User: The target is the cell fate regulator YlbF (YheA/YmcA/DUF963 family) from Alicyclobacillus.

Target sequence: MNSPKPVDMVELLSLTEELADAILESDEVKAYQEAEAKLQNNPKARKLLQQFQDLTEQIAELQARGVPAIHMANMLKTLESVKQELDSEPEAVLLQKSAENVENLLEQIGKQMARPLTEPYTFKKD

Starting nanobody, numbered sequentially along the chain: QVQLVESGGGLVQAGDSLRLACAASGIIIIVLEIGWFRQAPGKEREYIARIANFSDKTYYADSVKGRYTISRDNAKNTAYLQMNSLKPEDTANYYCAASNGVFSGRRASGYNYWGQGTQVTVSS

This is the structural model for those sequences.
């Protein structure tokens, strides 16, 4: 189990499940889930988000194919209008801010997990 | 292919101002949320500022609020970071980053495109 060579996969999976549970119970994830639920109950905000995602994908595809910006002018106008409306929707703003907080949490966890690999080696006694 | 190229770095004295530019190519800059990050030697990359796509909404890290201003010139397809009242602790490699999502946030992982960086050195 504490052997430096073999990994106990049963224990590793158990610790992984404990970490996942702790993440799911965090204030950051709870706030994100609450924001998502509020968005599901706002059909206007959901439609605007879908429109933004669809138009952004279409523009990216056309840009990748070399289509000049002048030929996308109407799509860009529509996307701007959708973005401005999204920015005024409280549930969309809340979801965006709560998603950032979850991403910050996950980044800190990832840094913590990688720390032993990036720190100078020192001998430790049990 | 989307490319971001930073320029305008250099050596300045404490108290000076400096303007960094981030020229975008291969994409229309208005569709991007543009952010600036910096990394001093031996330190982690630090979020500085961002400007939302399709609007003039701007956001700043507390460490630079009131001293730095982010802006965008759509005609030149370029974003700028105006840095005033520079301090020796502002010495870092400054990176322009961009995302084509709805909201990229303060985390480096929220940005899809990165420049090569431009060095800013502030002597006391």
């Amino acid at each position: 189990m504490n052997s430096p060579k073999p990994v106990d996969m049963v224990e590793l999976l158990s610790l992984t499940e404990e970490l996942a549970d702790a993440i799911l119970e965090s204030d950051e994830v709870k706030a994100y889930q609450e924001a998502e639920a509020k968005l599901q109950n706002n059909p206007k905000a959901r439609k605007l988000l879908q429109q933004f995602q669809d138009l952004t994908e279409q523009i990216a595809e056309l840009q990748a194919r070399g289509v000049p910006a002048i030929h996308m002018a109407n799509m860009l106008k529509t996307l701007e209008s959708v973005k401005q409306e999204l920015d005024s929707e409280p549930e969309a703003v809340l979801l965006q801010k709560s998603a950032e907080n979850v991403e910050n949490l996950l980044e800190q966890i990832g840094k913590q997990m990688a720390r032993p690999l990036t720190e100078p080696y020192t001998f430790k006694k049990d | 292919q989307v490319q971001l190229v930073e320029s305008g770095g250099g050596l300045v004295q404490a108290g000076d101002s400096l303007r960094l530019a981030c020229a975008a190519s291969g994409i229309i800059i208005i569709v991007l949320e543009i952010g600036w990050f910096r990394q001093a030697p031996g330190k982690e990359r630090e979020y500085i500022a961002r400007i939302a796509n399709f609007s003039d909404k701007t956001y700043y890290a507390d460490s630079v609020k009131g001293r730095y201003t982010i802006s965008r010139d759509n005609a030149k397809n370029t974003a700028y970071l105006q840095m005033n009242s520079l301090k020796p602790e502002d010495t870092a490699n400054y990176y322009c980053a961009a995302s084509n999502g709805v909201f990229s946030g303060r985390r480096a992982s929220g940005y899809n495109y990165w420049g090569q960086g431009t060095q800013v050195t502030v002597s006391s």

All structures and effects on binding here are computed predictions, not measurements. What happens with Ile28→Pro in the binder's CDR1 plus Val102→Lys in CDR3?

Advisor: Predicted binding is essentially unchanged. Neither this candidate nor the starting nanobody can be placed reliably on the target, so there are no contacts to compare. The start remains the reference, the design to beat.

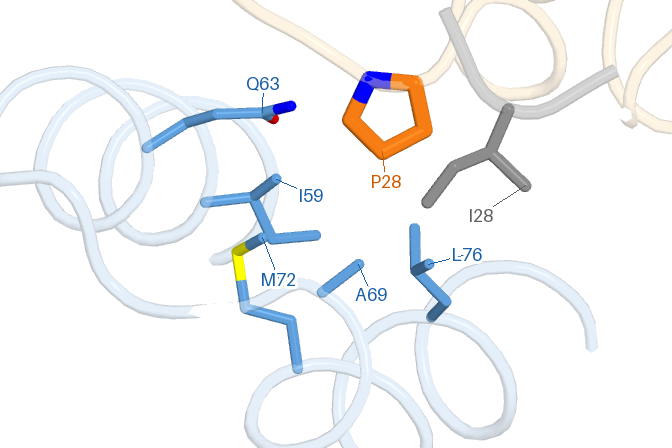
Ile28→Pro near target Ile59, Gln63, Ala69, Met72 and Leu76, with the old side chain gray, the new one orange and target residues blue. Only one of the repeated predictions is pictured each time, with dashes for its possible hydrogen bonds; a bond that most other predictions lack is treated as absent in the text.

User: What about Arg106→Pro with Arg107→Leu in CDR3?

Advisor: The pair is expected to enhance affinity and becomes the reference. The binder now takes a defined position, with Pro106 against target Ala99 and Glu103, and Leu107 against the target's Val102. Shorter, nonpolar side chains may fit this helix better, but neither substitution can be credited alone.

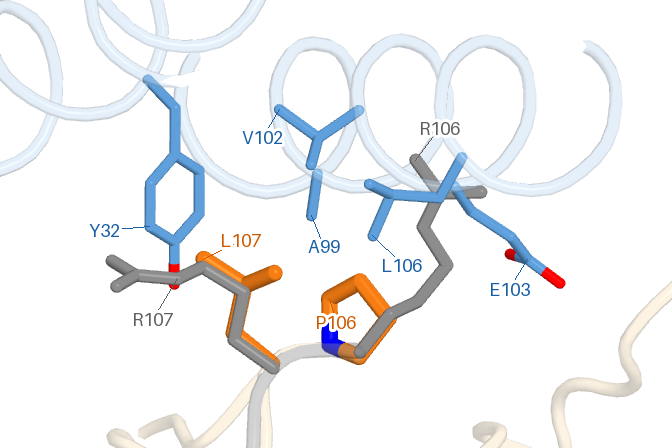
Arg106→Pro and Arg107→Leu near target Tyr32, Ala99, Val102, Glu103 and Leu106, with the old binder overlaid on the new pose.

User: And Phe103→Lys in the same loop?

Advisor: This candidate is predicted to bind far worse. Phe103 rests on target Leu95, Gln96 and Ala99, whereas lysine leaves the binder without a reliable placement. That patch probably needs a bulky hydrophobic group.

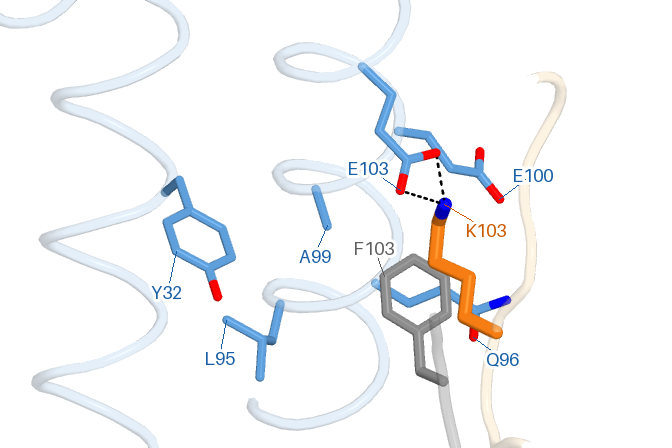
Phe103→Lys beside target residues including Leu95, Gln96 and Ala99.

User: How does Phe54→His in CDR2 fare?

Advisor: It is expected to reduce affinity sharply. Phe54 lies against target Phe52, Leu79, Glu80 and Lys83, and with histidine no convincing complex emerges. The new ring is probably too polar for this partly hydrophobic site.

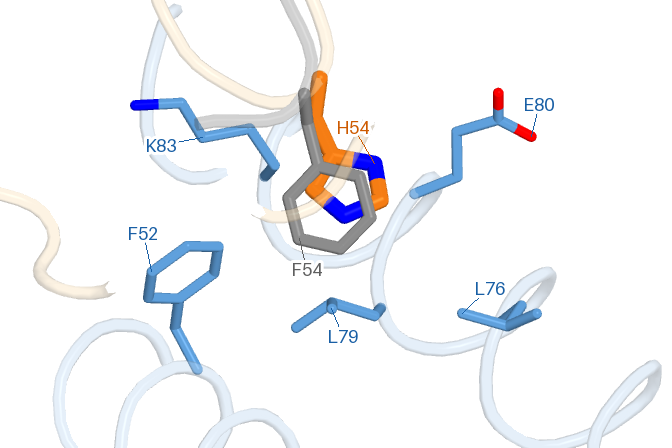
Phe54→His with target Phe52, Leu76, Leu79, Glu80 and Lys83.

User: What does the neighboring Asn53→His do?

Advisor: It is predicted to diminish binding. Asn53 touches and hydrogen-bonds to target Lys83, while histidine makes the binder's position uncertain. The larger ring may not fit beside that lysine.

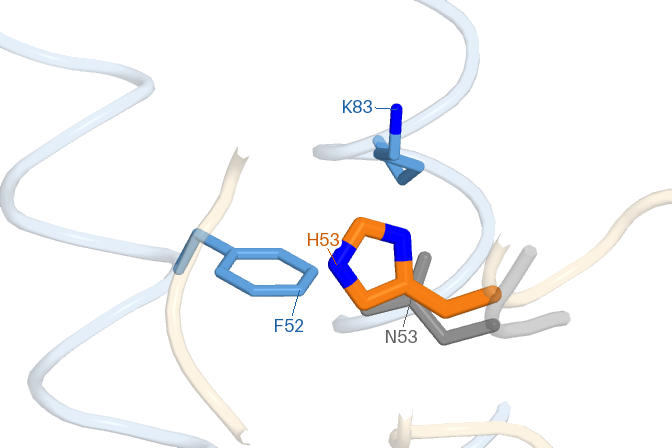
Asn53→His beside target Phe52 and Lys83.

User: And Asn53→Asp?

Advisor: Expected affinity stays about level, so the reference keeps Asn53. Aspartate forms a salt bridge with target Lys83 but sits near the like-charged target Asp87. The binder shifts, gaining polar contacts with target Glu103 and Tyr32, while its Val102 loses contact with target Phe52 and a backbone hydrogen bond to Lys83. These gains and losses may cancel.

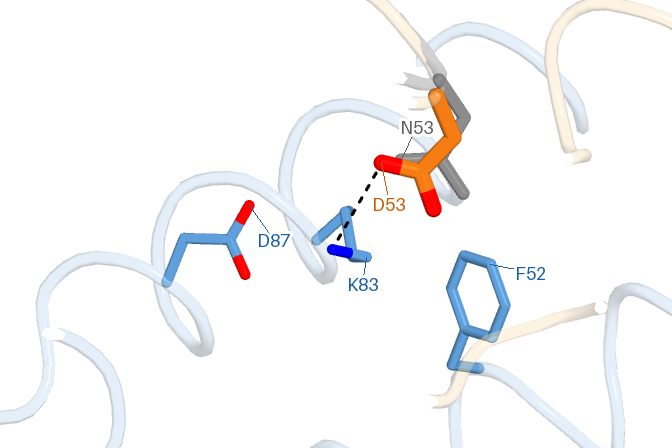
Asn53→Asp beside target Phe52, Lys83 and Asp87.

User: What about Phe54→Val?

Advisor: It is predicted to bind about as well, and Phe54 stays. Valine reaches the same target residues, Phe52, Leu79, Glu80 and Lys83, with small packing changes elsewhere. Set beside histidine, this suggests that hydrophobicity matters more here than a ring.

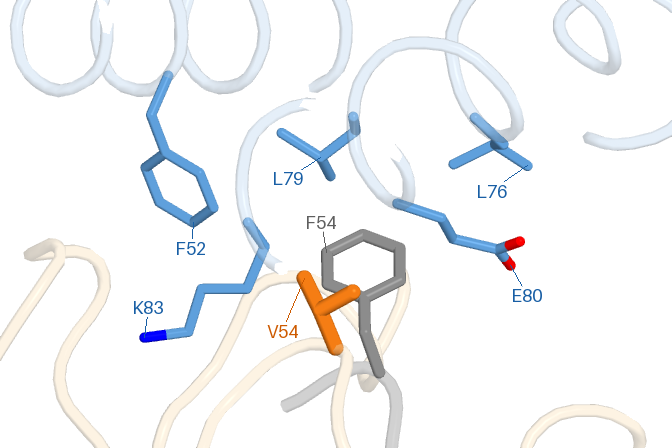
Phe54→Val with target Phe52, Leu76, Leu79, Glu80 and Lys83.

User: How about Ile28→His in CDR1?

Advisor: This substitution is expected to reduce affinity. The backbone hydrogen bond to target Gln63 survives, but packing moves from Gln63 to target Leu76. Elsewhere, target Lys83 loses its packing with binder Asn53 and its hydrogen bond to the backbone of binder Val102, which may explain the cost.

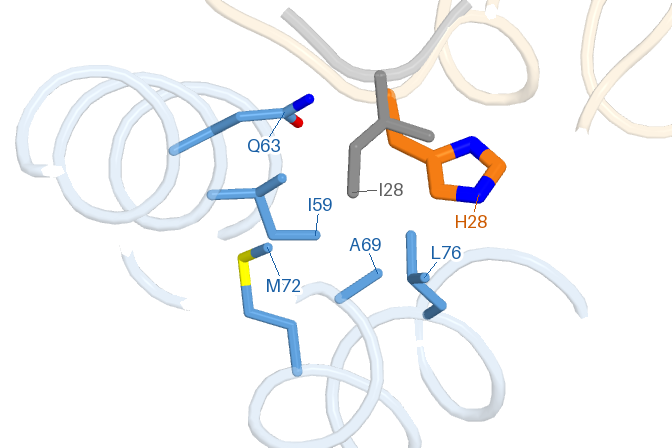
Ile28→His near target Ile59, Gln63, Ala69, Met72 and Leu76.

User: What happens with Val102→Gln in CDR3?

Advisor: The candidate is predicted to bind worse. Valine nestles among target Leu49, Phe52, Lys83 and Leu86, and with glutamine there is no dependable binding arrangement. A longer, polar side chain probably suits this largely nonpolar patch poorly.

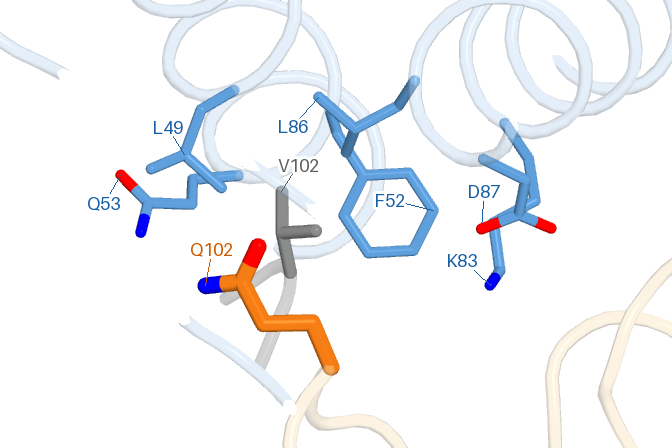
Val102→Gln among target Leu49, Phe52, Gln53, Lys83, Leu86 and Asp87.

User: And Phe103→Trp?

Advisor: It is predicted to boost binding, making this candidate the reference. Where phenylalanine touches target Leu95, Gln96 and Ala99, tryptophan meets Leu86, Ala92 and Gln96 and hydrogen-bonds to target Asp87. Its indole offers a broad nonpolar face plus an NH donor, which plausibly outweighs the contacts that binder Tyr47, Val102 and Pro106 lose as the pose shifts.

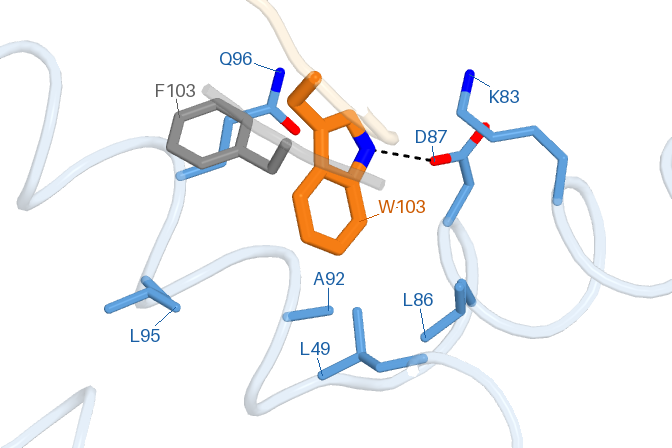
Phe103→Trp among target residues including Leu86, Asp87, Ala92 and Gln96.

User: What does Arg50→Leu in CDR2 do?

Advisor: It is expected to reduce affinity. Arg50 forms a salt bridge with target Glu100, whereas leucine finds no lasting partner. The binder also moves, losing contacts at Ile28 and Asn53. A positive charge seems useful opposite this acidic stretch.

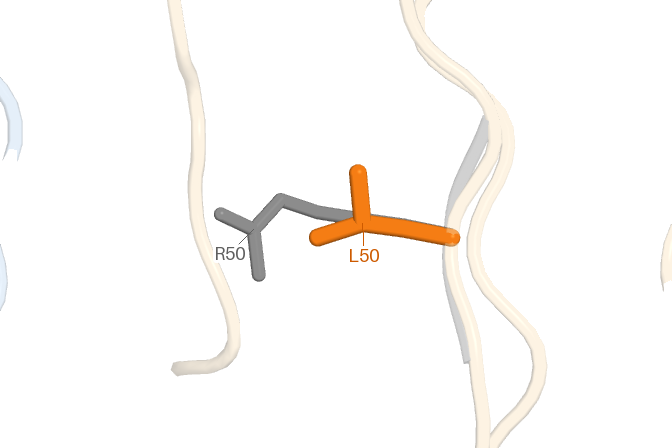
Arg50→Leu with the old binder overlaid on the new pose and no target residue near enough to draw.

User: What about Leu107→Lys in CDR3?

Advisor: This candidate is predicted to bind better and becomes the reference. In the Trp103 design, Leu107 lies against target Glu103 and Glu107, while lysine only grazes Glu103. The binder shifts: its Tyr47 gains a hydrogen bond to target Glu100, its Glu46 meets the like-charged target Glu107, and its Ile28 and Asn53 lose contacts. Lysine may suit the acidic surroundings, but it forms no salt bridge, so the contacts explain the gain only partly.

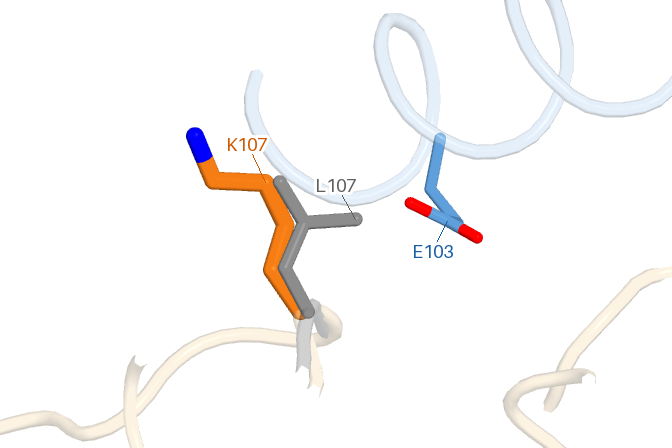
Leu107→Lys near target Glu103, with the old binder overlaid on the new pose.

User: How do Ile34→Val in CDR1 and Gly110→Ser in CDR3 fare together?

Advisor: They are predicted to diminish binding greatly. Position 34 makes no consistent target contact either way. Unlike glycine, Ser110 hydrogen-bonds to target Glu103, but binder Tyr47 loses its bond to target Glu100, and binder Glu46 leaves target Glu107. This candidate alone cannot separate the substitutions.

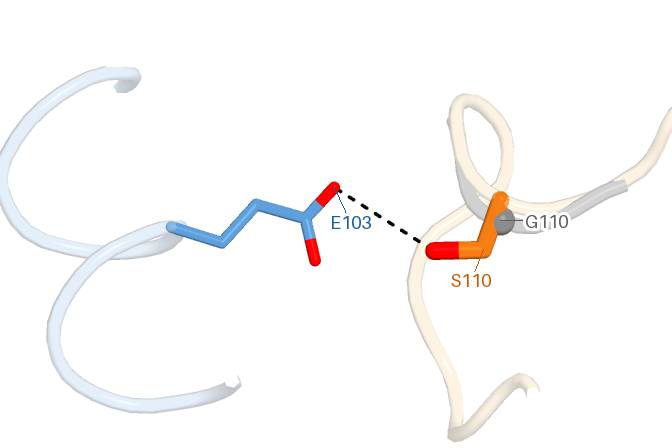
Gly110→Ser near target Glu103, with the old binder superimposed on the new pose.

User: And Gly110→Ser by itself?

Advisor: It too is predicted to bind far worse, so the drop does not require Ile34→Val. Serine again bonds to target Glu103, while binder Tyr47 parts from target Glu100 and binder Glu46 loses its packing. The new hydrogen bond seems a poor trade for those framework contacts.

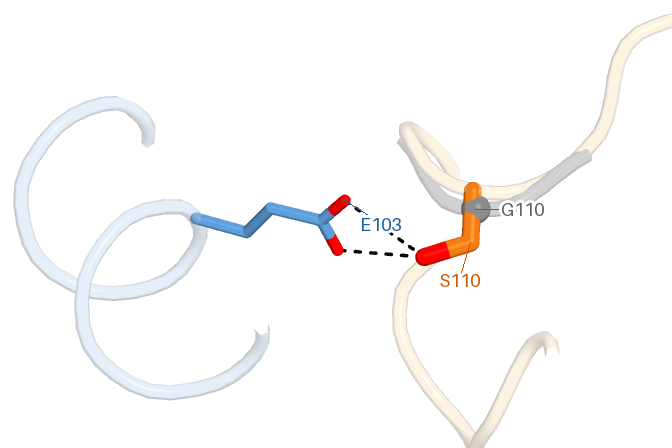
Gly110→Ser alone beside target Glu103, with the old binder overlaid on the new pose.

User: What about Val31→Pro in CDR1?

Advisor: This substitution is expected to reduce affinity substantially. Proline sits against target Leu76, which valine only brushes, and binder Val102 gains contact with target Leu86. However, the same Tyr47 and Glu46 contacts disappear. Proline's rigid backbone may alter how the whole binder sits.

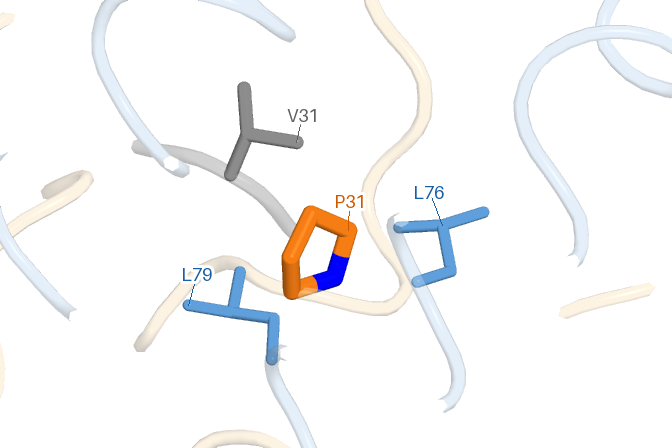
Val31→Pro beside target Leu76 and Leu79.

User: What if Val31→Pro and Gly110→Ser are combined?

Advisor: The candidate is predicted to bind worse than the reference, though the drop is smaller than with either alone. Pro31 again meets target Leu76, Ser110 has no stable target partner, and the same framework contacts are lost. The contacts do not explain the milder penalty.

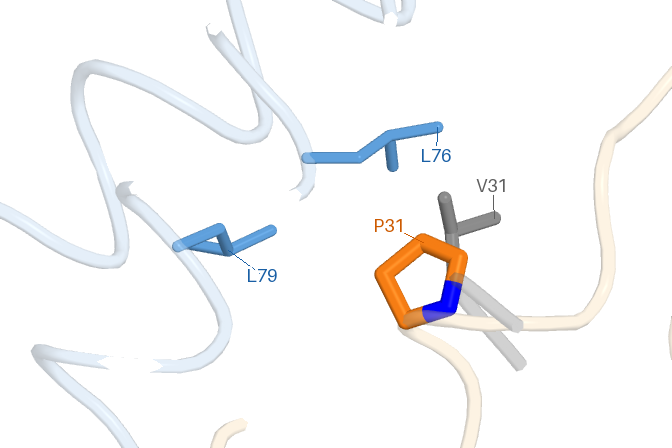
Val31→Pro in the combined candidate, beside target Leu76 and Leu79.

User: How does Ser55→Asp in CDR2 fare?

Advisor: It is predicted to diminish binding severely. Serine lightly touches target Asp87, so aspartate brings two negative charges together, probably causing repulsion. Binder Ile28, Asn53 and Val102 gain some packing, but Tyr47 loses target Glu100 and Glu46 no longer rests on target Glu107.

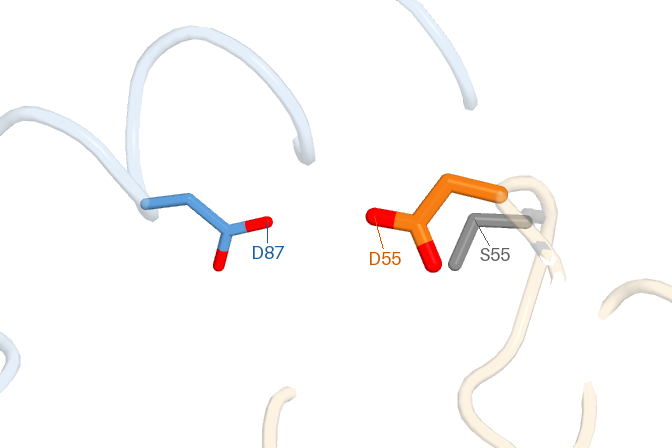
Ser55→Asp near target Asp87, with the old binder overlaid on the new pose.

User: Which design comes out best overall?

Advisor: The one carrying Phe103→Trp, Arg106→Pro and Arg107→Lys, the last reached by way of leucine. It is predicted to bind far better than the start, with moderate confidence in the modelled interface.

Final sequence: QVQLVESGGGLVQAGDSLRLACAASGIIIIVLEIGWFRQAPGKEREYIARIANFSDKTYYADSVKGRYTISRDNAKNTAYLQMNSLKPEDTANYYCAASNGVWSGPKASGYNYWGQGTQVTVSS

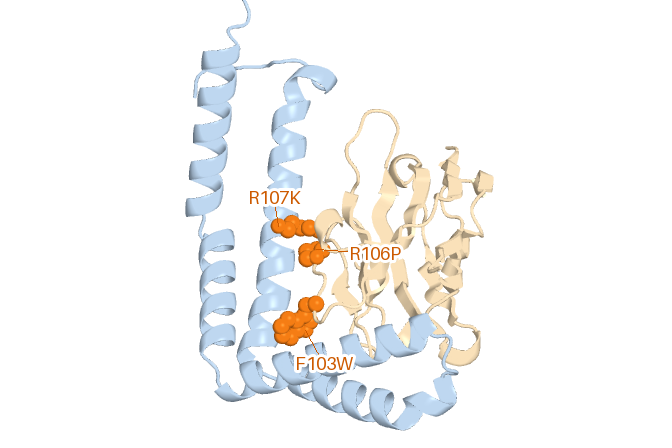
The final complex, with the target pale blue, the binder pale orange and side chains that differ from the start as orange spheres.

User: What does this target want from a binder?

Advisor: The predictions favor a hydrophobic center against its helices. Binder position 54 takes phenylalanine or valine against target Phe52 and Leu79, and binder Val102 covers target Leu49 and Phe52. Trp103 reaches target Leu39, Leu49, Leu86, Ala92 and Leu95 while hydrogen-bonding to Asp87.

Around that center, they favor matched polar partners: asparagine or aspartate at binder position 53 for target Lys83, and binder Arg50 and Tyr47 for target Glu100. Along that acidic helix, binder Pro106 supplies packing, and lysine is preferred to leucine at 107.

They disfavor histidine at binder positions 28, 53 and 54, glutamine at 102, lysine at 103, leucine at 50 and a negative charge at 55. They also disfavor Pro31 and Ser110, which can add a local contact but come with the loss of Tyr47's hold on target Glu100.